# A nanobody against ribosome-binding factor A

A tyrosine on a strand of bacterial ribosome-binding factor A offers its aromatic ring to a nanobody, within a site that also includes a helix and several charged side chains. All structures and binding outcomes here are computed predictions, not measurements.

Target sequence: MTGRRRVYRVAEKIRELIASKLCHTADPRFAMVTITSAAISADLGEAKIYWNINGGPERAQAAQSAFESAVGFFRSHLAKELGLRTVPRLRFYYDDTLDTVAEVERLFERLSREDKEGSGSQGVE

Starting nanobody: EVQLVESGGGVVQPGGSLRLSCVASRIIRSISSMAWYRQTPGNQRDWLATITRRGIKLYADSVKGRFTVSRDNAKNTVYLQMNSLRPEDTALYYCRDRYDDYWGQGTLVTVSS

Computed backbone of the complex, before any changes:
């Protein structure tokens, strides 16, 4: 498996595992939390988990606190399910929607640079 | 490459105050969520505070009421105001936006009598 495909597959699996674990947790601070995406570093040492929640800033505060208190719980779950020798450290980011515009702009910048470098892909990415 | 530069660390007495700054070198950082972390030797980095592009502020329980995060979009800068400092706040402090994979140098805060 190539490094890029492995990184993408691991990141998507992490998103799924965290989202699934949230559905089975009793902690009410996670109620109505959605895991929107995840990213993992190339060395698989650090994962970023992006999440959102219905219910405003007070609910977001409670959810962030719960994520930070439960890092070990989530890391243990990932260790079991991924079979990785080294479990990534986790960072949790509240995704409050307006950051999506910045992501689109960065993507367009990257695609323009890749086209200039002679990418053979017809993808819009 | 996007660069984040932390500054404002130093030595203060218990009960004192310090203001940390985090300056982003590119415009795309000014429209992104930013978070503060700290690390003591032998420990993982602890999340302290987040400020989103929309201005939502989130705090770790350990610093809530003592630390305040804010941003100045005109200067492309995020601040961490630290009040009522305690010896256990001694650490290397980092700022990161949500897209960063790189930690950089950080800024050292030492709280000692």
């Amino acid at each position: 498996m190539t490094g890029r495909r492995r990184v993408y597959r691991v990141a998507e699996k992490i998103r799924e595992l965290i989202a699934s674990k949230l559905c089975h947790t009793a902690d009410p601070r996670f109620a109505m939390v959605t895991i929107t995406s995840a990213a993992i570093s190339a060395d698989l040492g650090e994962a970023k988990i992006y999440w959102n929640i219905n219910g405003g800033p007070e609910r977001a505060q409670a959810a962030q606190s719960a994520f930070e208190s439960a890092v070990g719980f989530f890391r243990s779950h990932l260790a079991k399910e991924l079979g990785l020798r080294t479990v990534p450290r986790l960072r949790f980011y509240y995704d409050d929607t307006l950051d999506t515009v910045a992501e689109v702009e960065r993507l367009f910048e990257r695609l323009s640079r890749e086209d200039k470098e002679g990418s053979g892909s017809q993808g819009v990415e | 490459e996007v660069q984040l530069v932390e500054s404002g660390g130093g030595v203060v007495q218990p009960g004192g105050s310090l203001r940390l700054s985090c300056v982003a070198s590119r415009i795309i950082r000014s429209i992104s969520s930013m978070a503060w972390y700290r690390q003591t030797p032998g420990n993982q980095r602890d999340w302290l505070a987040t400020i989103t592009r929309r201005g939502i502020k989130l705090y770790a329980d350990s610093v809530k009421g003592r630390f305040t995060v804010s941003r100045d979009n005109a200067k492309n800068t995020v601040y961490l105001q630290m009040n009522s400092l305690r010896p256990e706040d001694t650490a290397l402090y980092y700022c990161r936006d949500r897209y960063d994979d790189y930690w950089g140098q950080g800024t050292l805060v030492t709280v000692s009598s």

Numbering runs sequentially along each chain, without an antibody scheme. The tyrosine is target Tyr94. Every substitution is in the binder, and each mutant is compared with the template, the best design so far.

## CDR3 and the neighbouring loops

Problem: Binder Asp100, in CDR3, hydrogen-bonds through its backbone to target Arg91. Does Asp100Gln weaken or strengthen the predicted association?

Solution: It weakens it. The binder docks differently, and Gln100 has no lasting contact. The aspartate may help position the loop.

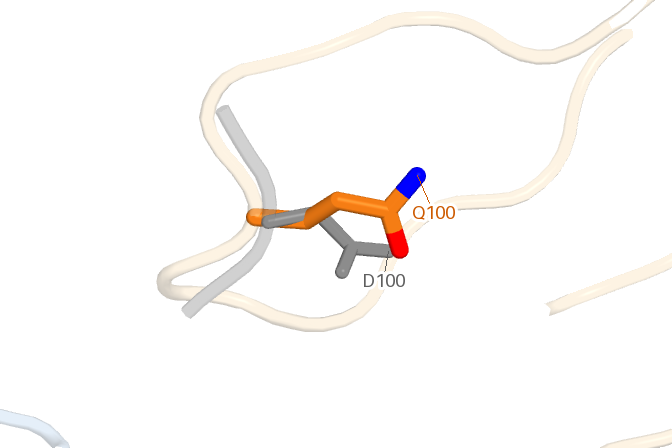
Asp100Gln, with no target residue close enough to draw; close-ups show old side chains gray, new ones orange and target residues blue. These views use one predicted model apiece and draw its polar contacts as dashes; the text goes by what most predictions agree on, which may be fewer bonds.

Problem: In CDR1, Arg29 has no stable contact and Ser33 grazes target Tyr94. What would you expect Arg29Tyr with Ser33Leu to do to binding?

Solution: Probably weaken it greatly. No reliable pose emerges, and the sparse original contacts do not explain why.

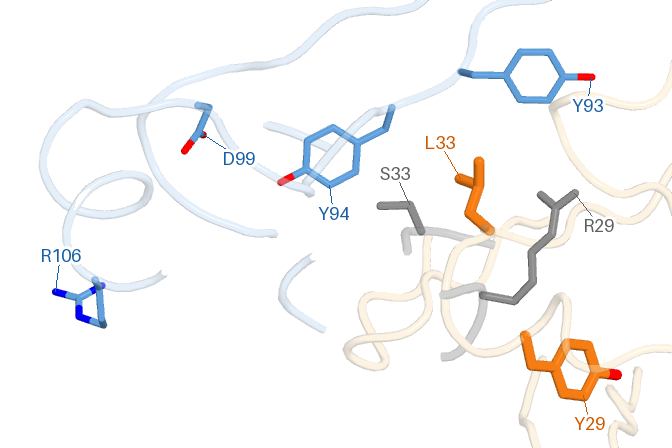
Arg29Tyr and Ser33Leu with target Tyr93, Tyr94, Asp99 and Arg106.

Problem: Leu58, in CDR2, rests against target Ala60, Gln61, Gln64 and Tyr94. Arg98, in CDR3, lies on target Tyr50 and Tyr93, backbone-bonds to the former and salt-bridges to target Asp95. Is complex formation favoured by Leu58Glu with Arg98Ile?

Solution: It is predicted to be strongly disfavoured, with no dependable pose. Burying a charge at 58 could be costly, but either substitution may be responsible.

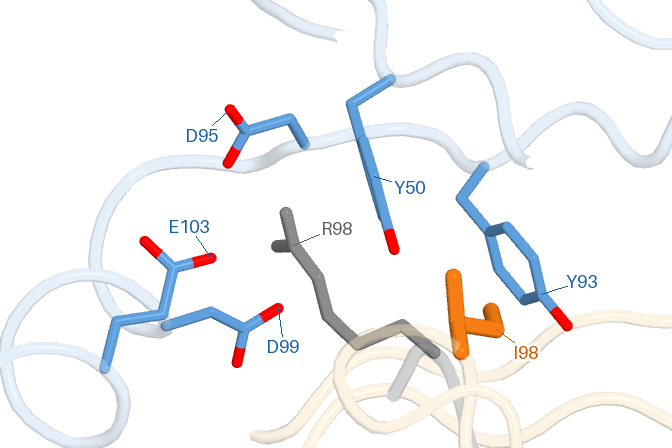
Arg98Ile with target Tyr50, Tyr93 and Asp95.

Problem: Binder Ile31 makes no regular contact, while Tyr99 backbone-bonds to target Lys48. Does Ile31Tyr with Tyr99Trp weaken or strengthen the modelled association?

Solution: It weakens it. In a different pose, Trp99 meets target Gly56, Pro57 and Tyr94, which Tyr31 also brushes. The larger rings may encourage a poorer arrangement.

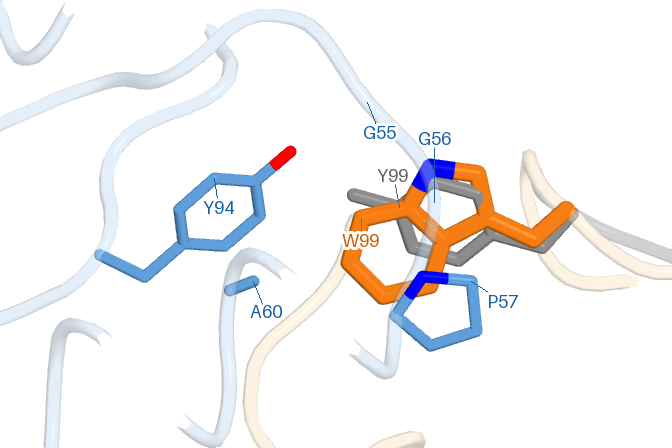
Tyr99Trp with target Gly56, Pro57 and Tyr94.

Problem: Binder Ser32 has no persistent contact. What do you expect from Ser32Gly?

Solution: Probably weaker binding. Gly32 makes none either. Binder Arg98 gains packing on target Asp95, but Tyr37 and Asp100 lose contacts with target Arg91, and Trp103 loses its hydrogen bond to target Glu46. Glycine may loosen CDR1, with effects farther away.

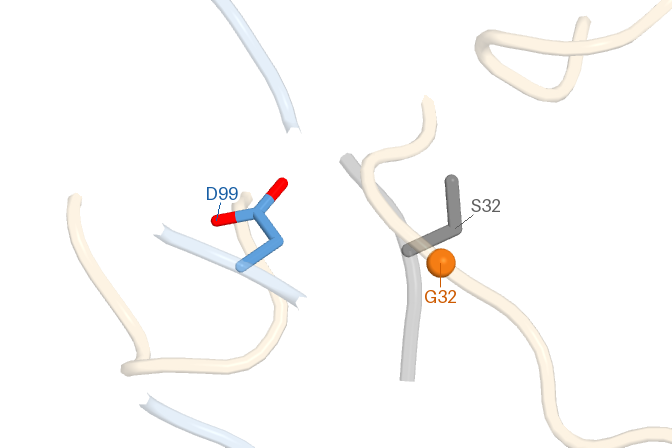
Ser32Gly with target Asp99.

Problem: Binder Asp100 still backbone-bonds to target Arg91. Is complex formation favoured or disfavoured by Asp100Leu?

Solution: Disfavoured, in the prediction. The pose changes, and Leu100 only skims target Gln61. As with glutamine, the backbone bond goes, suggesting that this side chain influences loop placement. The starting design remains the template.

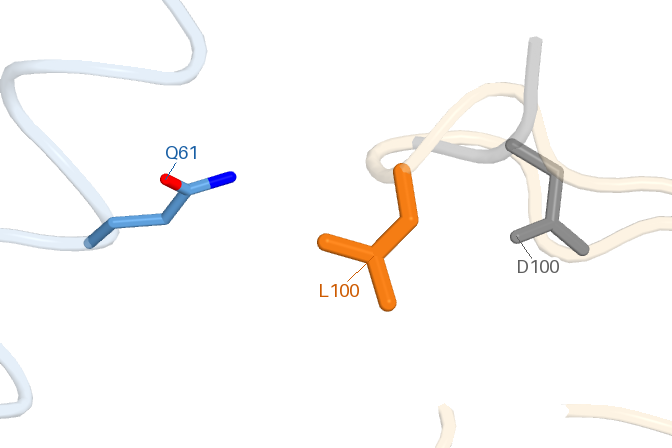
Asp100Leu with target Gln61.

## The loops around the target's tyrosines

Problem: Ile56, in CDR2, contacts target Pro57 and Tyr94, while binder Arg98 engages target Tyr50, Tyr93 and Asp95. Does Ile56Tyr with Arg98Gln weaken or strengthen the predicted association?

Solution: It strengthens it, and this mutant becomes the template. Tyr56 keeps both partners, and Gln98 keeps the tyrosine contacts without the salt bridge. The pose shifts, exchanging several hydrogen bonds and adding one from binder Asp61 to target Ser65. An aromatic ring plausibly suits the proline and tyrosine, though neither substitution is tested alone.

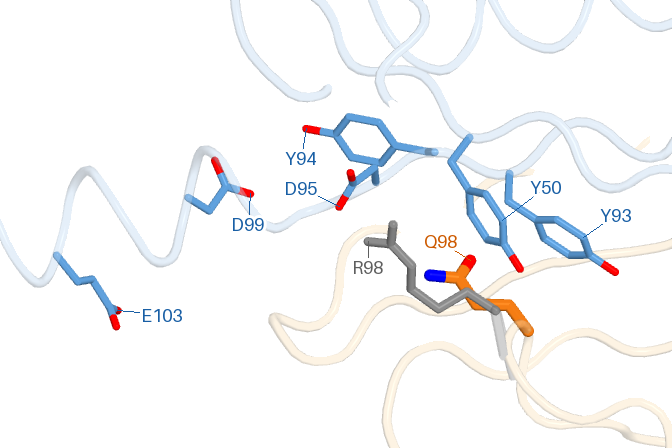
Arg98Gln with target Tyr50, Tyr93 and Asp95.

Problem: Binder Ser32 remains out of steady contact, and Asp100 now backbone-bonds to target Lys48. What would you expect of Ser32Ile with Asp100Ser?

Solution: Probably stronger binding, and both are carried forward. Ile32 gains no partner, and Ser100 keeps the bond. As the pose shifts, binder Tyr56 reaches target Gly56, while Thr52 and Leu58 each lose a packing contact. These changes do not clearly explain the gain.

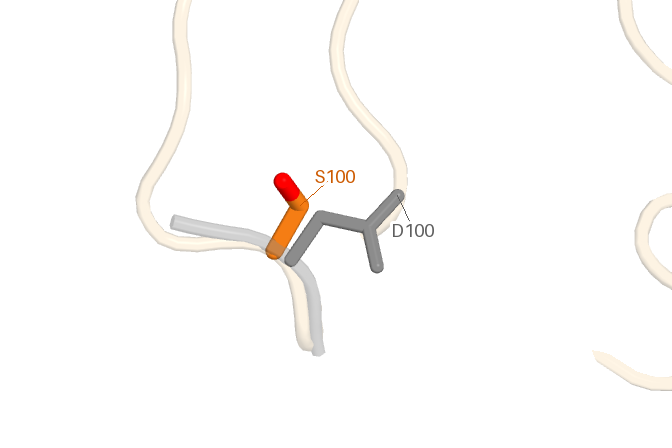
Asp100Ser, with no target residue close enough to draw.

Problem: Binder Ser33 now lacks a stable contact. Asp101, in CDR3, salt-bridges to target Lys48 and lies near the similarly charged target Glu46. Is complex formation favoured by Ser33Ala with Asp101Gly?

Solution: The prediction strongly disfavours it and yields no trustworthy pose. Losing the salt bridge is a plausible cause, although Ser33 could also support its own loop.

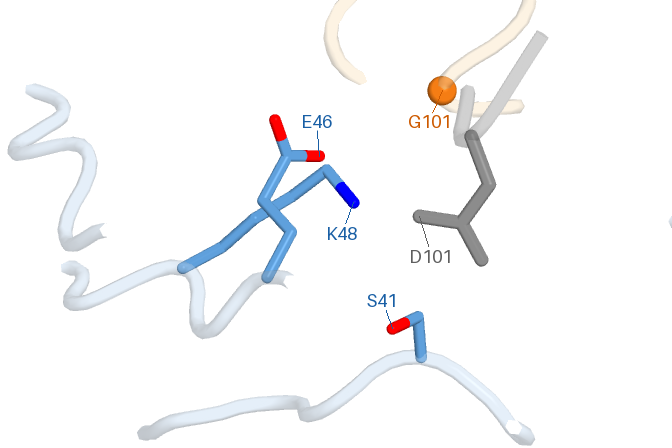
Asp101Gly with target Ser41, Glu46 and Lys48.

Problem: Binder Tyr56 covers target Gly56, Pro57, Ala60 and Tyr94, and Asp101 pairs with target Lys48. Does Tyr56Val with Asp101Leu weaken or strengthen the computed association?

Solution: It weakens it greatly, leaving the pose uncertain. Valine covers less surface and leucine cannot form a salt bridge, so both may contribute.

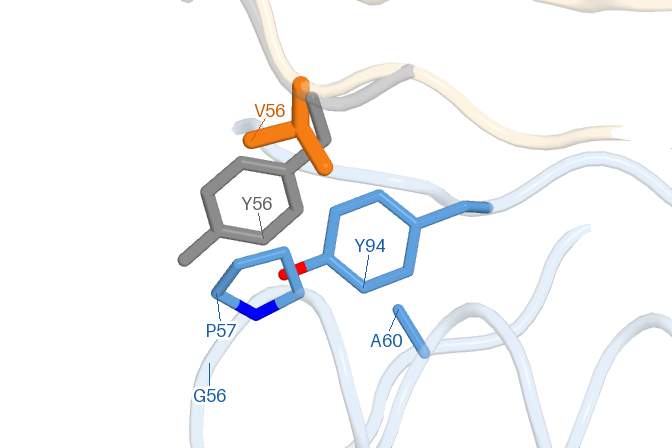
Tyr56Val with target Gly56, Pro57, Ala60 and Tyr94.

Problem: Binder Ile32 has no regular partner, and Thr52, in CDR2, sits against target Tyr94. What would you expect Ile32Trp with Thr52Arg to do?

Solution: Probably weaken binding sharply. No convincing pose is found. Both side chains grow considerably and may crowd the interface.

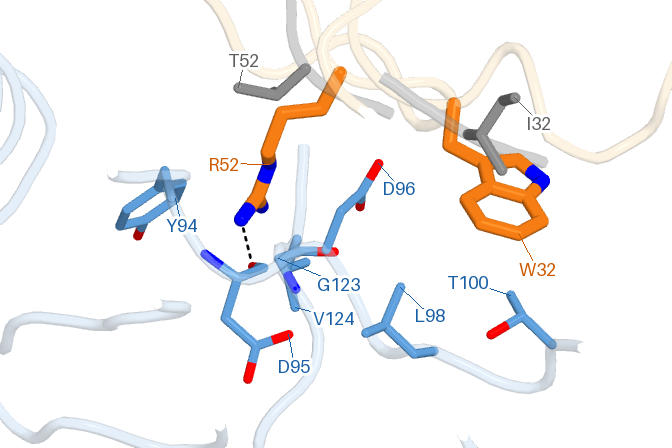
Ile32Trp and Thr52Arg with target Tyr94, Asp95 and Asp96.

## The charged strands and the helix

Problem: Binder Leu58 contacts target Ala60 and Gln61. Arg96, in CDR3, salt-bridges to target Glu46 but sits near the positive target Lys48 and Arg91. Is complex formation favoured by Leu58Ile with Arg96Tyr?

Solution: It is strongly disfavoured in the model, with no reliable pose. Isoleucine's branching may fit the helix poorly, or tyrosine may be too bulky at 96.

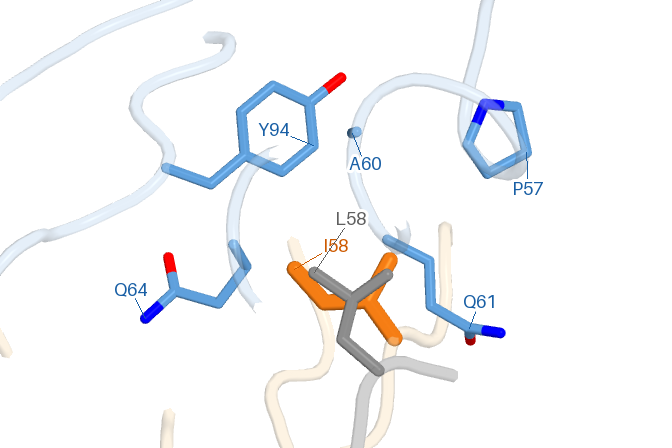
Leu58Ile with target Ala60, Gln61, Gln64 and Tyr94.

Problem: Binder Arg96 still sits among target Glu46, Lys48 and Arg91. Does Arg96Ile alone weaken or strengthen the predicted association?

Solution: It strengthens it, giving the next template. Ile96 packs against target Arg91. In the shifted pose, binder Asp97 gains a backbone bond to that arginine as Arg45 loses one, and Leu58 regains target Gln64. Relief of charge repulsion, together with nonpolar packing, probably outweighs the lost salt bridge.

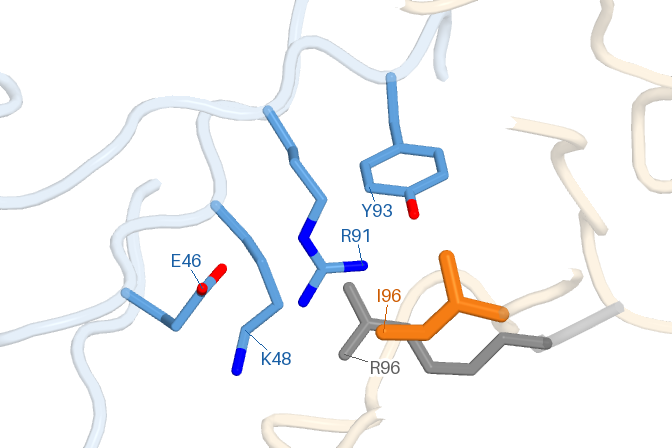
Arg96Ile with target Glu46, Lys48, Arg91 and Tyr93.

Problem: Binder Ser100 now backbone-bonds to target Arg91. What, if anything, do you expect Ser100Gln to do to binding?

Solution: Probably nothing, so Ser100 stays. Gln100 keeps the bond that it lacked in the starting background, suggesting that tolerance here depends on the surrounding residues.

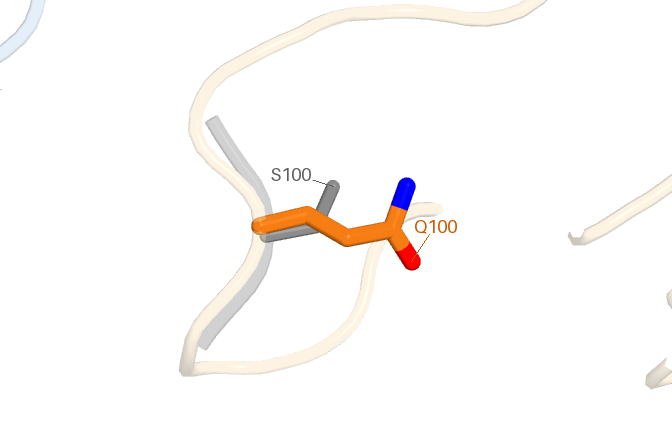
Ser100Gln, with no target residue close enough to draw.

Problem: Binder Leu58 touches target Ala60, Gln61, Gln64 and Tyr94, and Ile96 leans on target Arg91. Is complex formation favoured by Leu58Lys with Ile96Val?

Solution: It is predicted to be heavily disfavoured, without a credible pose. Lysine may bury a charge, while valine offers less packing surface.

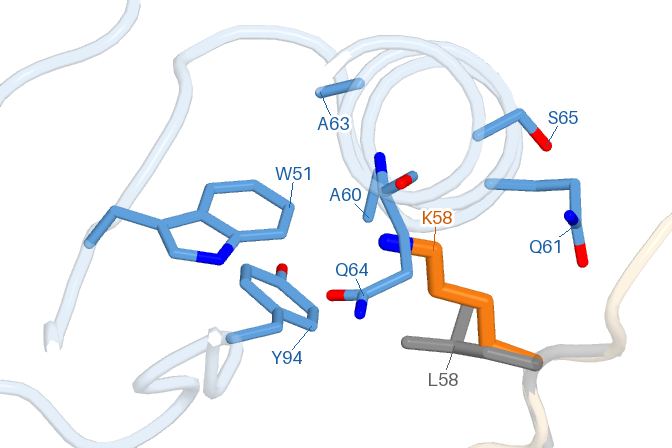
Leu58Lys with target Ala60, Gln61, Gln64 and Tyr94.

Problem: Ile27, in CDR1, makes no lasting contact, and binder Leu58 has the same partners as before. Does Ile27Leu with Leu58Gln weaken or strengthen the modelled association?

Solution: It weakens it greatly. Leu27 finds no partner. Gln58 touches target Ala60 and Tyr94 and hydrogen-bonds to the alanine's backbone, but no longer packs on either glutamine. Binder Asp97 also loses its backbone bonds to target Arg91 and Tyr93. Poorer packing at 58 is the likelier cause, though it is not isolated.

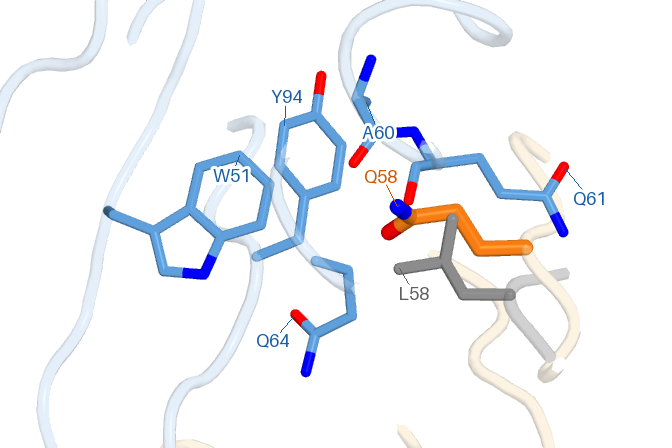
Leu58Gln with target Ala60, Gln61, Gln64 and Tyr94.

## What the target wants

The best design carries Ser32Ile, Ile56Tyr, Arg96Ile, Arg98Gln and Asp100Ser, and is predicted to bind far better than the start.

Final nanobody: EVQLVESGGGVVQPGGSLRLSCVASRIIRSIISMAWYRQTPGNQRDWLATITRRGYKLYADSVKGRFTVSRDNAKNTVYLQMNSLRPEDTALYYCIDQYSDYWGQGTLVTVSS

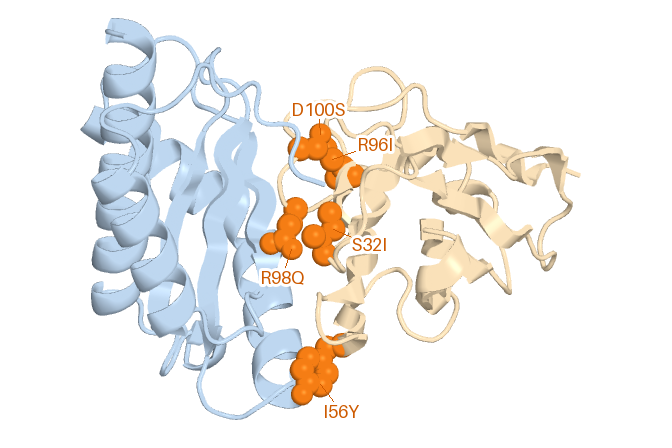
The final complex, with the target pale blue, the binder pale orange and substituted side chains as orange spheres.

The predictions favour a CDR2 that surrounds target Tyr94 with a compact Thr52, an aromatic Tyr56 reaching target Pro57, and Leu58 against the helix. Every mutant replacing that leucine fares far worse, though each has a second substitution.

In CDR3, they favour isoleucine at 96 against target Arg91, a neutral glutamine at 98 on target Tyr93, and Asp101 paired with target Lys48. Binder residues 97 to 100 make backbone bonds to the target's strands, and position 100 accepts serine or glutamine in this final setting. Framework Tyr37, Gln44, Trp47 and Trp103 add packing but are never varied.

The models argue against a positive charge at 96 and glycine at 32. On the less certain evidence of paired substitutions, they also discourage polar residues at 58, bulk at 52 and loss of the acid at 101.